Mutating a nanobody against a Pseudoalteromonas transcriptional antiterminator

The target is a transcriptional antiterminator from Pseudoalteromonas, possibly a single domain of it. The site runs from a short strand near its N-terminus through a loop into a helix, and includes a helical patch near the C-terminus.

Target sequence: MTKRISCDLHDYFEIVCMRQSNIRITIKDKITYQGKAVDLKTHRGVEWLEVQLTDGEIKRINIAEVITLSACDNNPASHNFDIKL

Starting nanobody: QVQLVESGGSLVQPGGSLRLSCAASGRTSDSVVMGWFRQAPGKEREFVAAINRLRGRTNYADSAKGRFTLSRDNTKNTVYLQMNSLKPDDTAVYYCAADSRPWISEVAEDYDYWGQGTQVTVSS

This is the structural model for those sequences.
């Protein structure tokens, strides 16, 4: 029998940045981004996830708009996950 | 790949206090939740308290509430368990545990990393 206490899903954004994970993000209207999580920054009360895309450009994503966050193809395999926000 | 080193276990009188420490090293991005379990002779390992290091959320077993306080120093990758008003029933080996996931579990089997344990004995 397992007792687990839920976490704030915001923690997953911090975790992928700490690990610099390869991630896939879906936002509203089914727009998807893939790249490396670099940083999570707050500007004027809005939190932005910075993702380095494969071309080297940094995409800044308002985390309030994220529908899914996946960590994929990372080592070790335990760093990989899928969550719906 | 996370090593946990406990310290602070000792013999104390009832009503006394102790502070336990657990320092994490290695891949510390895998020690997102850190906490304490304890095991008295002949009993199963029992949840005491745990903290999510990212946002500082804590959870305490009923036996610890009001007497034990968990805190963290993320610059040292260390958590502390301050134990006050100790009772003979608190006598046990106390184990530090860590897990890479952000949700706190009271189940020992959910933790991937363990220290060697430190003995706390409360006796007059």
């Amino acid at each position: 029998m397992t007792k687990r206490i839920s976490c704030d899903l915001h923690d997953y954004f911090e975790i992928v940045c700490m690990r610099q994970s390869n991630i896939r993000i879906t936002i509203k209207d089914k727009i998807t981004y893939q790249g490396k999580a670099v940083d999570l920054k707050t500007h004027r009360g809005v939190e932005w996830l910075e993702v380095q895309l494969t071309d080297g450009e940094i995409k800044r994503i308002n985390i309030a708009e994220v529908i899914t966050l996946s960590a994929c193809d990372n080592n070790p395999a335990s760093h990989n996950f899928d969550i719906k926000l | 790949q996370v090593q946990l080193v406990e310290s602070g276990g000792s013999l104390v009188q009832p009503g006394g206090s102790l502070r336990l420490s657990c320092a994490a090293s290695g891949r510390t991005s895998d020690s997102v939740v850190m906490g304490w379990f304890r095991q008295a002779p002949g009993k199963e390992r029992e949840f005491v308290a745990a903290i999510n290091r990212l946002r500082g959320r804590t959870n305490y077993a009923d036996s610890a509430k009001g007497r034990f306080t968990l805190s963290r120093d993320n610059t040292k990758n260390t958590v502390y368990l301050q134990m006050n008003s100790l009772k003979p029933d608190d006598t046990a080996v106390y184990y530090c545990a860590a897990d890479s996931r952000p949700w706190i579990s009271e189940v020992a089997e959910d933790y991937d990393y363990w220290g060697q344990g430190t003995q706390v004995t409360v006796s007059s």

All structures and binding effects here are computed, not measured. Residues are numbered sequentially along each chain, without an antibody numbering scheme. Every round mutates the current lead, initially the starting nanobody, and is compared with it.

1. What does S100Y do in CDR3? The predicted effect is strongly negative. The binder's Ser100 hydrogen-bonds through its backbone to the target's Arg19, and with tyrosine the complex cannot be modelled reliably. A backbone held so close to the target may leave no room for a ring.

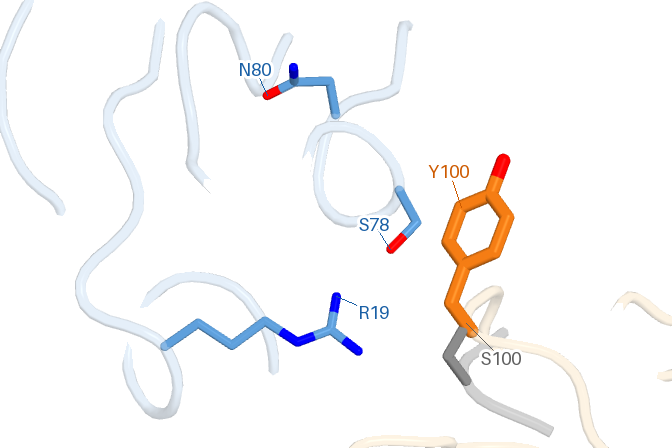
S100Y beside target Arg19, Ser78 and Asn80, with the old side chain gray, the new one orange and target residues blue. The close-ups each come from a single predicted structure, whose polar contacts are dashed; the text counts only contacts that most of the models share.

2. How does N52V+W103D fare? It ranks far lower, with no dependable binding geometry. In the lead, CDR2's Asn52 hydrogen-bonds to target Asp11, while CDR3's Trp103 lies against target Arg4, Ser6 and Cys7. Putting a charge in that packing position could be costly, but the two mutations cannot be judged separately.

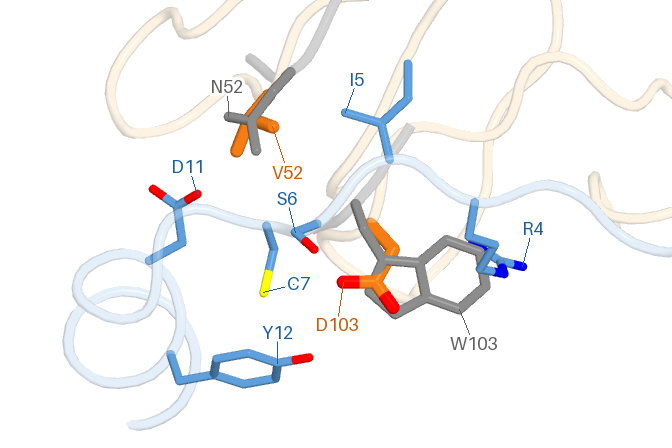
N52V+W103D with target Arg4 through Cys7, Asp11 and Tyr12.

3. What comes of R55Y+S105V+E106Q+D110I? Predicted affinity is much lower, and the nanobody's placement becomes uncertain. The mutations remove the charges behind the salt bridges from binder Arg55 to target Asp8 and from binder Asp110 to target Arg4. They also alter Glu106, which pairs with target Lys3, and the peripheral Ser105. Lost charge complementarity is a plausible cause.

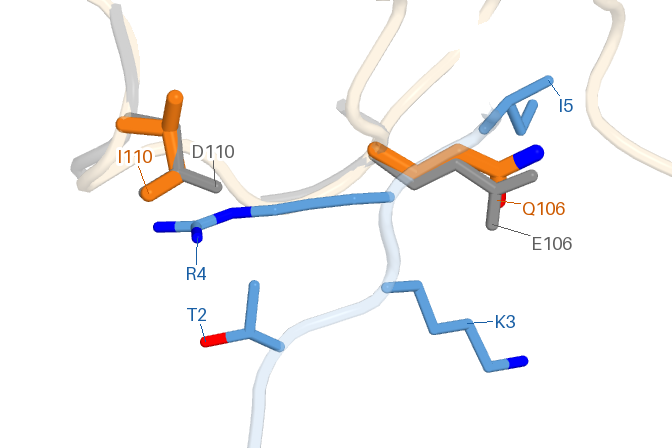
E106Q+D110I near target Thr2 through Ile5, with the variant overlaid on the earlier design's pose.

4. What happens with S29G in CDR1? The variant ranks far lower and yields no trustworthy complex. The binder's Ser29 rests against target Met18 and makes a backbone hydrogen bond to Arg19. Glycine could still form that bond, so the missing side chain or a looser loop is the likelier explanation.

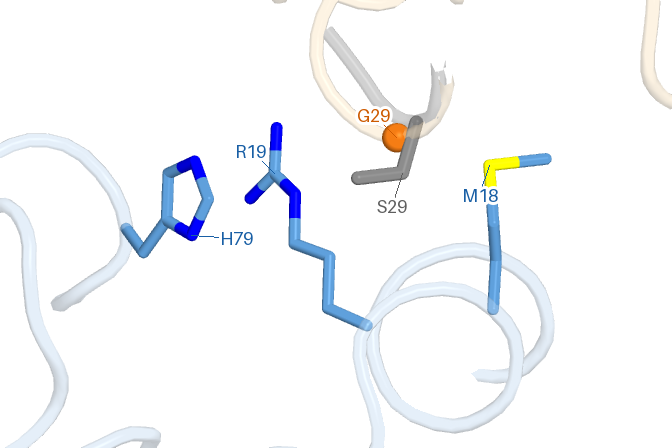
S29G with target Met18, Arg19 and His79.

5. Where does S29L+N52S+W103Y+I104L rank? Far below the current lead, again without a settled position on the target. All three CDRs change, including Ile104, whose backbone pairs with target Ile5. A larger side chain at binder position 29 might crowd target Met18, though no single mutation can be blamed.

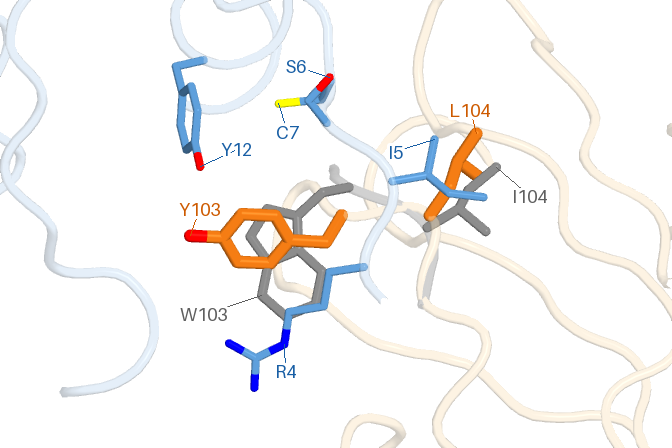
W103Y+I104L near target Arg4 through Cys7 and Tyr12, with the variant superposed on the earlier design's pose.

6. What does V32I do in CDR1? Predicted affinity is higher, and this becomes the current lead. The binder's Val32 touches target Ile15, and isoleucine keeps that contact while also reaching Met18. One extra carbon seems to cover more of the helix's hydrophobic face without changing the side chain's branched character.

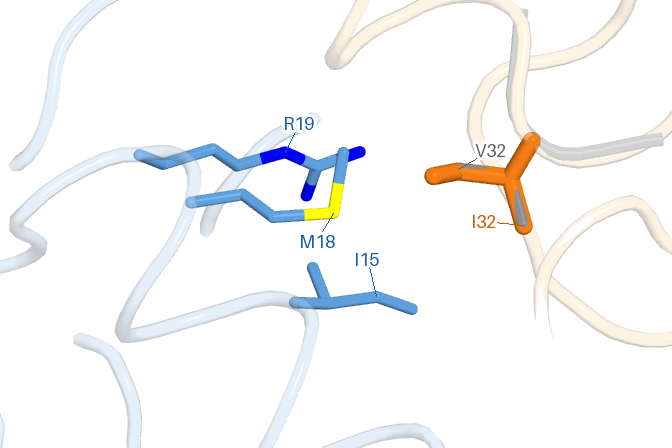
V32I with target Ile15, Met18 and Arg19.

7. How does E106G play out in CDR3? The predicted effect is sharply negative. The binder's Glu106 lies against target Lys3 and shares a backbone hydrogen bond with it, whereas glycine makes no lasting contact. The salt bridge from binder Asp110 to target Arg4 also disappears, suggesting that glycine loosens this whole stretch of the loop.

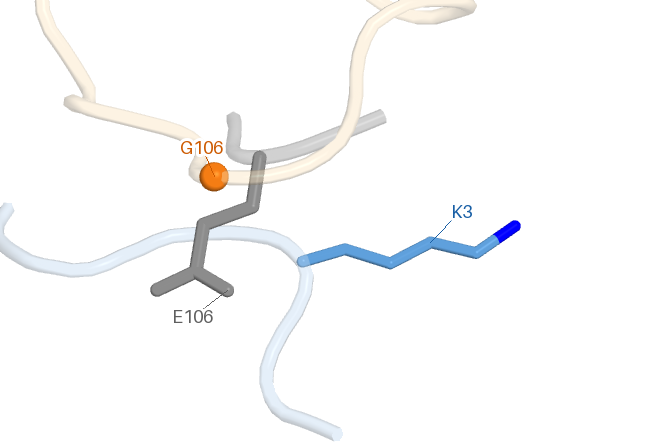
E106G next to target Lys3.

8. What about V107I, one residue along? It ranks higher and is carried forward. In the current lead, Val107 contacts target Lys3, and isoleucine extends to Arg4 as well. Lysine and arginine have long nonpolar stems beneath their charged tips, which probably suit the larger hydrophobic side chain.

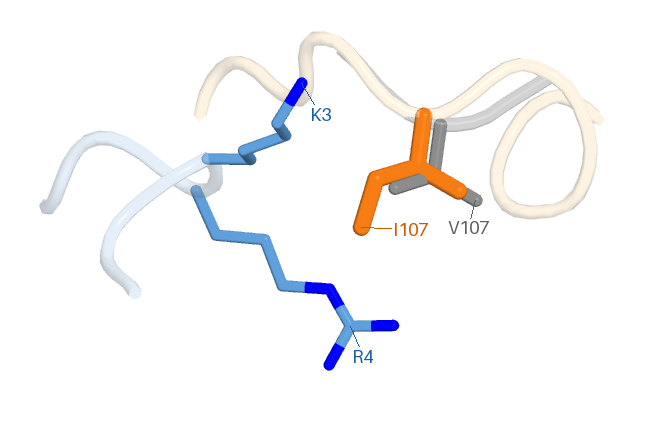
V107I with target Lys3 and Arg4.

9. What follows from N52A+R55S+W103I+I104L? The predicted effect is positive, and all four mutations enter the current lead. In CDR2, Ala52 trades a hydrogen bond to target Asp11 for contact with Cys7. Ser55 gives up arginine's salt bridges to target Asp8 and Asp11 and its bond to His10, but hydrogen-bonds to Asp11. In CDR3, Ile103 keeps tryptophan's contacts with target Arg4 and Ser6, though not Cys7, and Leu104 preserves the backbone bond to Ile5 while nestling against it.

Elsewhere, binder Leu54 reaches target Met18, Arg57 forms a salt bridge with Asp8, and Ser100 hydrogen-bonds to Ser78. Binder Asp30 loses its salt bridge to target Arg19 and its packing against His79, and Pro102 leaves Asp11. Smaller side chains may let the interface settle differently, but the credit belongs to the set.

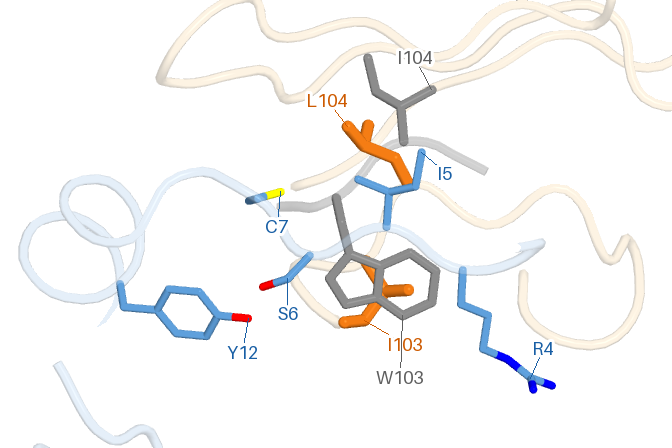
W103I+I104L with target Arg4 through Cys7 and Tyr12.

10. What is the effect of L104P? Predicted affinity is far lower, and no convincing complex emerges. The binder's Leu104 pairs backbone to backbone with target Ile5. Proline lacks an amide hydrogen and restricts the chain's shape, so it probably disrupts this strand-like pairing.

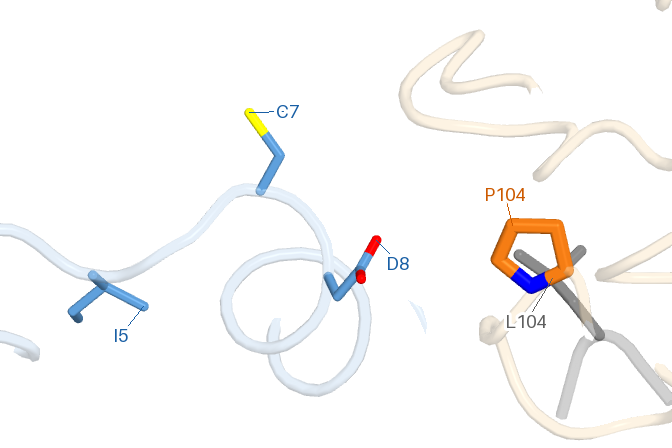
L104P with target Ile5, Cys7 and Asp8.

11. How does V33L in CDR1 compare? It ranks much lower. The binder's Val33 only grazes target Cys7, and leucine holds no contact at all, while binder Ile103 loses touch with target Ser6. These modest shifts hardly explain so large a drop, though valine may help support the neighbouring loops.

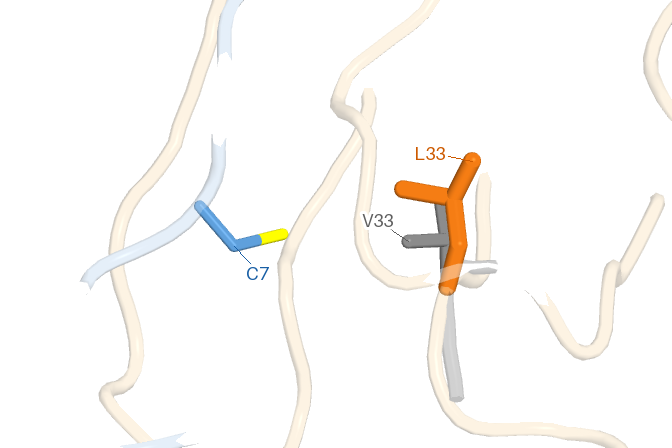
V33L near target Cys7.

12. What does T28I+S55R bring? Predicted affinity is higher, making this the current lead. The binder's Thr28 has no regular partner, whereas isoleucine meets target Met18. The restored Arg55 exchanges serine's contact with target Asp8 and hydrogen bonds to Asp11 for a hydrogen bond to His10 and packing against His10 and Asp11. Binder Asp30 loses its hydrogen bond to target His79. Added cover for Met18 and arginine's longer reach could each contribute.

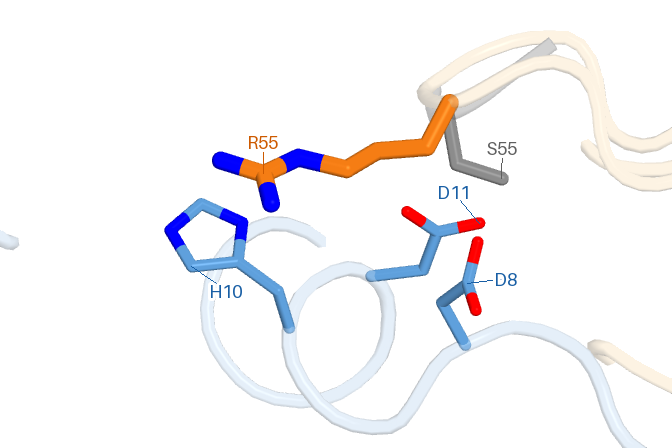
S55R with target Asp8, His10 and Asp11.

13. How does S29T+R55F+N59F+L104M turn out? The predicted effect is strongly negative. Thr29 and Met104 keep their predecessors' contacts, and Phe59 adds target Lys3 to Ile5. Phe55 spreads over target His10, Asp11 and Glu14 but cannot make arginine's hydrogen bond. Binder Asp30 regains its bond to target His79, while Ile28 leaves Met18, Leu54 leaves Asp11, and Ile107 leaves Arg4. A nonpolar ring among acidic residues may fit poorly, although its effect is not isolated.

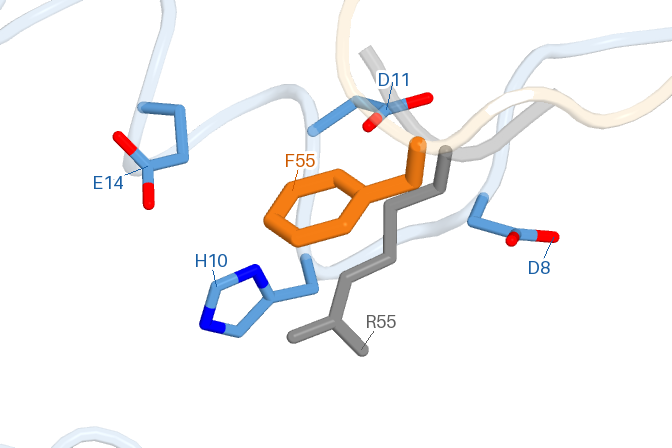
R55F with target Asp8, His10, Asp11 and Glu14.

14. What results from I28V+S29Q+L54I+L104G? This variant ranks far lower, and its binding geometry is unresolved. In the lead, binder Ile28, Ser29 and Leu54 all touch target Met18, so that cluster is reshaped from several sides. Meanwhile, glycine removes the side chain lying against target Ile5. Either disturbance could account for the result.

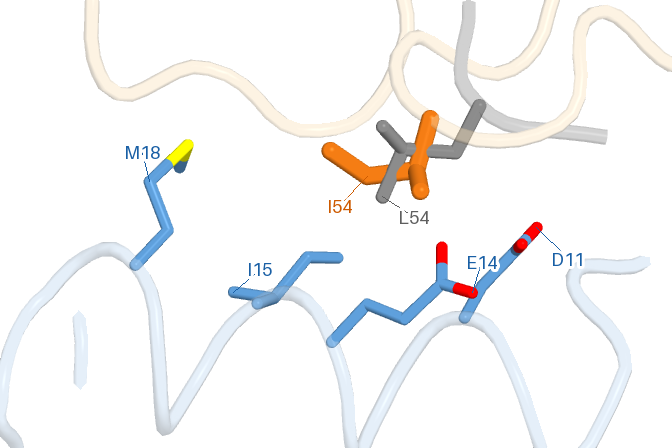
L54I with target Asp11, Glu14, Ile15 and Met18.

15. What does D112N do in CDR3? Predicted affinity is much lower. Neither aspartate nor asparagine here makes a persistent contact with the target. Elsewhere, binder Arg55 gains a salt bridge to target Glu14, and Ile107 slips off Lys3. The contacts leave the large loss unexplained, but the charge may help shape CDR3.

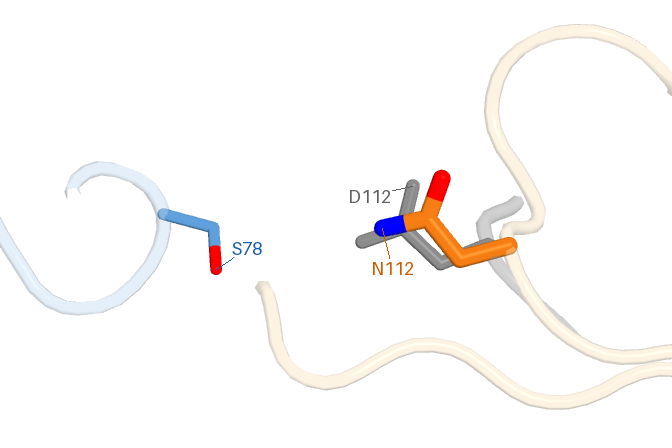
D112N with target Ser78.

16. Where does S29G+L54S land? It ranks far below the current lead. Gly29 retains the backbone bond to target Arg19 but loses Met18. Ser54 stays against target Asp11 and hydrogen-bonds to Glu14, giving up leucine's contacts with Ile15 and Met18. Binder Arg55 leaves target Asp11 and gains a salt bridge to Glu47, and Ser100 loses its bond to Ser78. The new polar contacts apparently cannot replace the lost packing, though S29G already fared badly alone in an earlier lead.

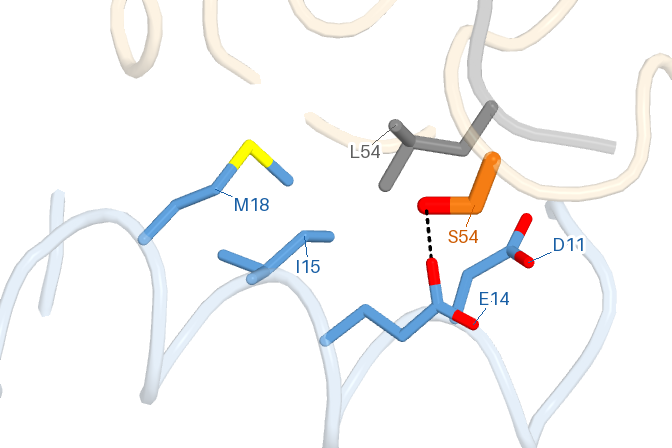
L54S with target Asp11, Glu14, Ile15 and Met18.

The best design overall comes from round 12 and carries T28I+V32I+N52A+W103I+I104L+V107I, with Arg55 back as it began. It ranks far higher than the starting nanobody, and its interface is predicted with confidence.

Final nanobody: QVQLVESGGSLVQPGGSLRLSCAASGRISDSIVMGWFRQAPGKEREFVAAIARLRGRTNYADSAKGRFTLSRDNTKNTVYLQMNSLKPDDTAVYYCAADSRPILSEIAEDYDYWGQGTQVTVSS

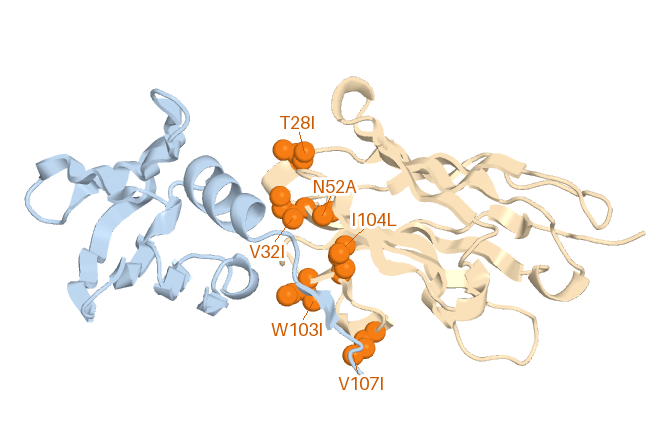
The whole final complex, with the target pale blue, the binder pale orange and side chains that differ from the start as orange spheres.

On the target's helix, the predictions favor aliphatic cover for Ile15 and Met18, supplied by binder Ile28, Ile32 and Leu54. They favor serine at binder positions 29 and 100, whose backbones hydrogen-bond to target Arg19. Around target Cys7 the best design places a small Ala52 and Pro102, which also contacts Tyr12 and Ile15. The polar patch of target Asp8, His10 and Asp11 appears to suit hydrogen-bond donors, here binder Arg55 and Arg57.

Along the target's N-terminal strand, the predictions favor backbone pairing of binder Leu104 with Ile5 and Glu106 with Lys3. Isoleucines at binder positions 103 and 107 provide packing, and Asp110 offers a negative charge to target Arg4.

The predictions weigh against glycine at binder positions 29 and 106, proline at 104 and tyrosine at 100. Aromatic rings at 55 also fare poorly, though only tried alongside other mutations. Val33 and Asp112 are best left alone, since even conservative replacements of these residues, which make little or no target contact, sharply lower predicted affinity.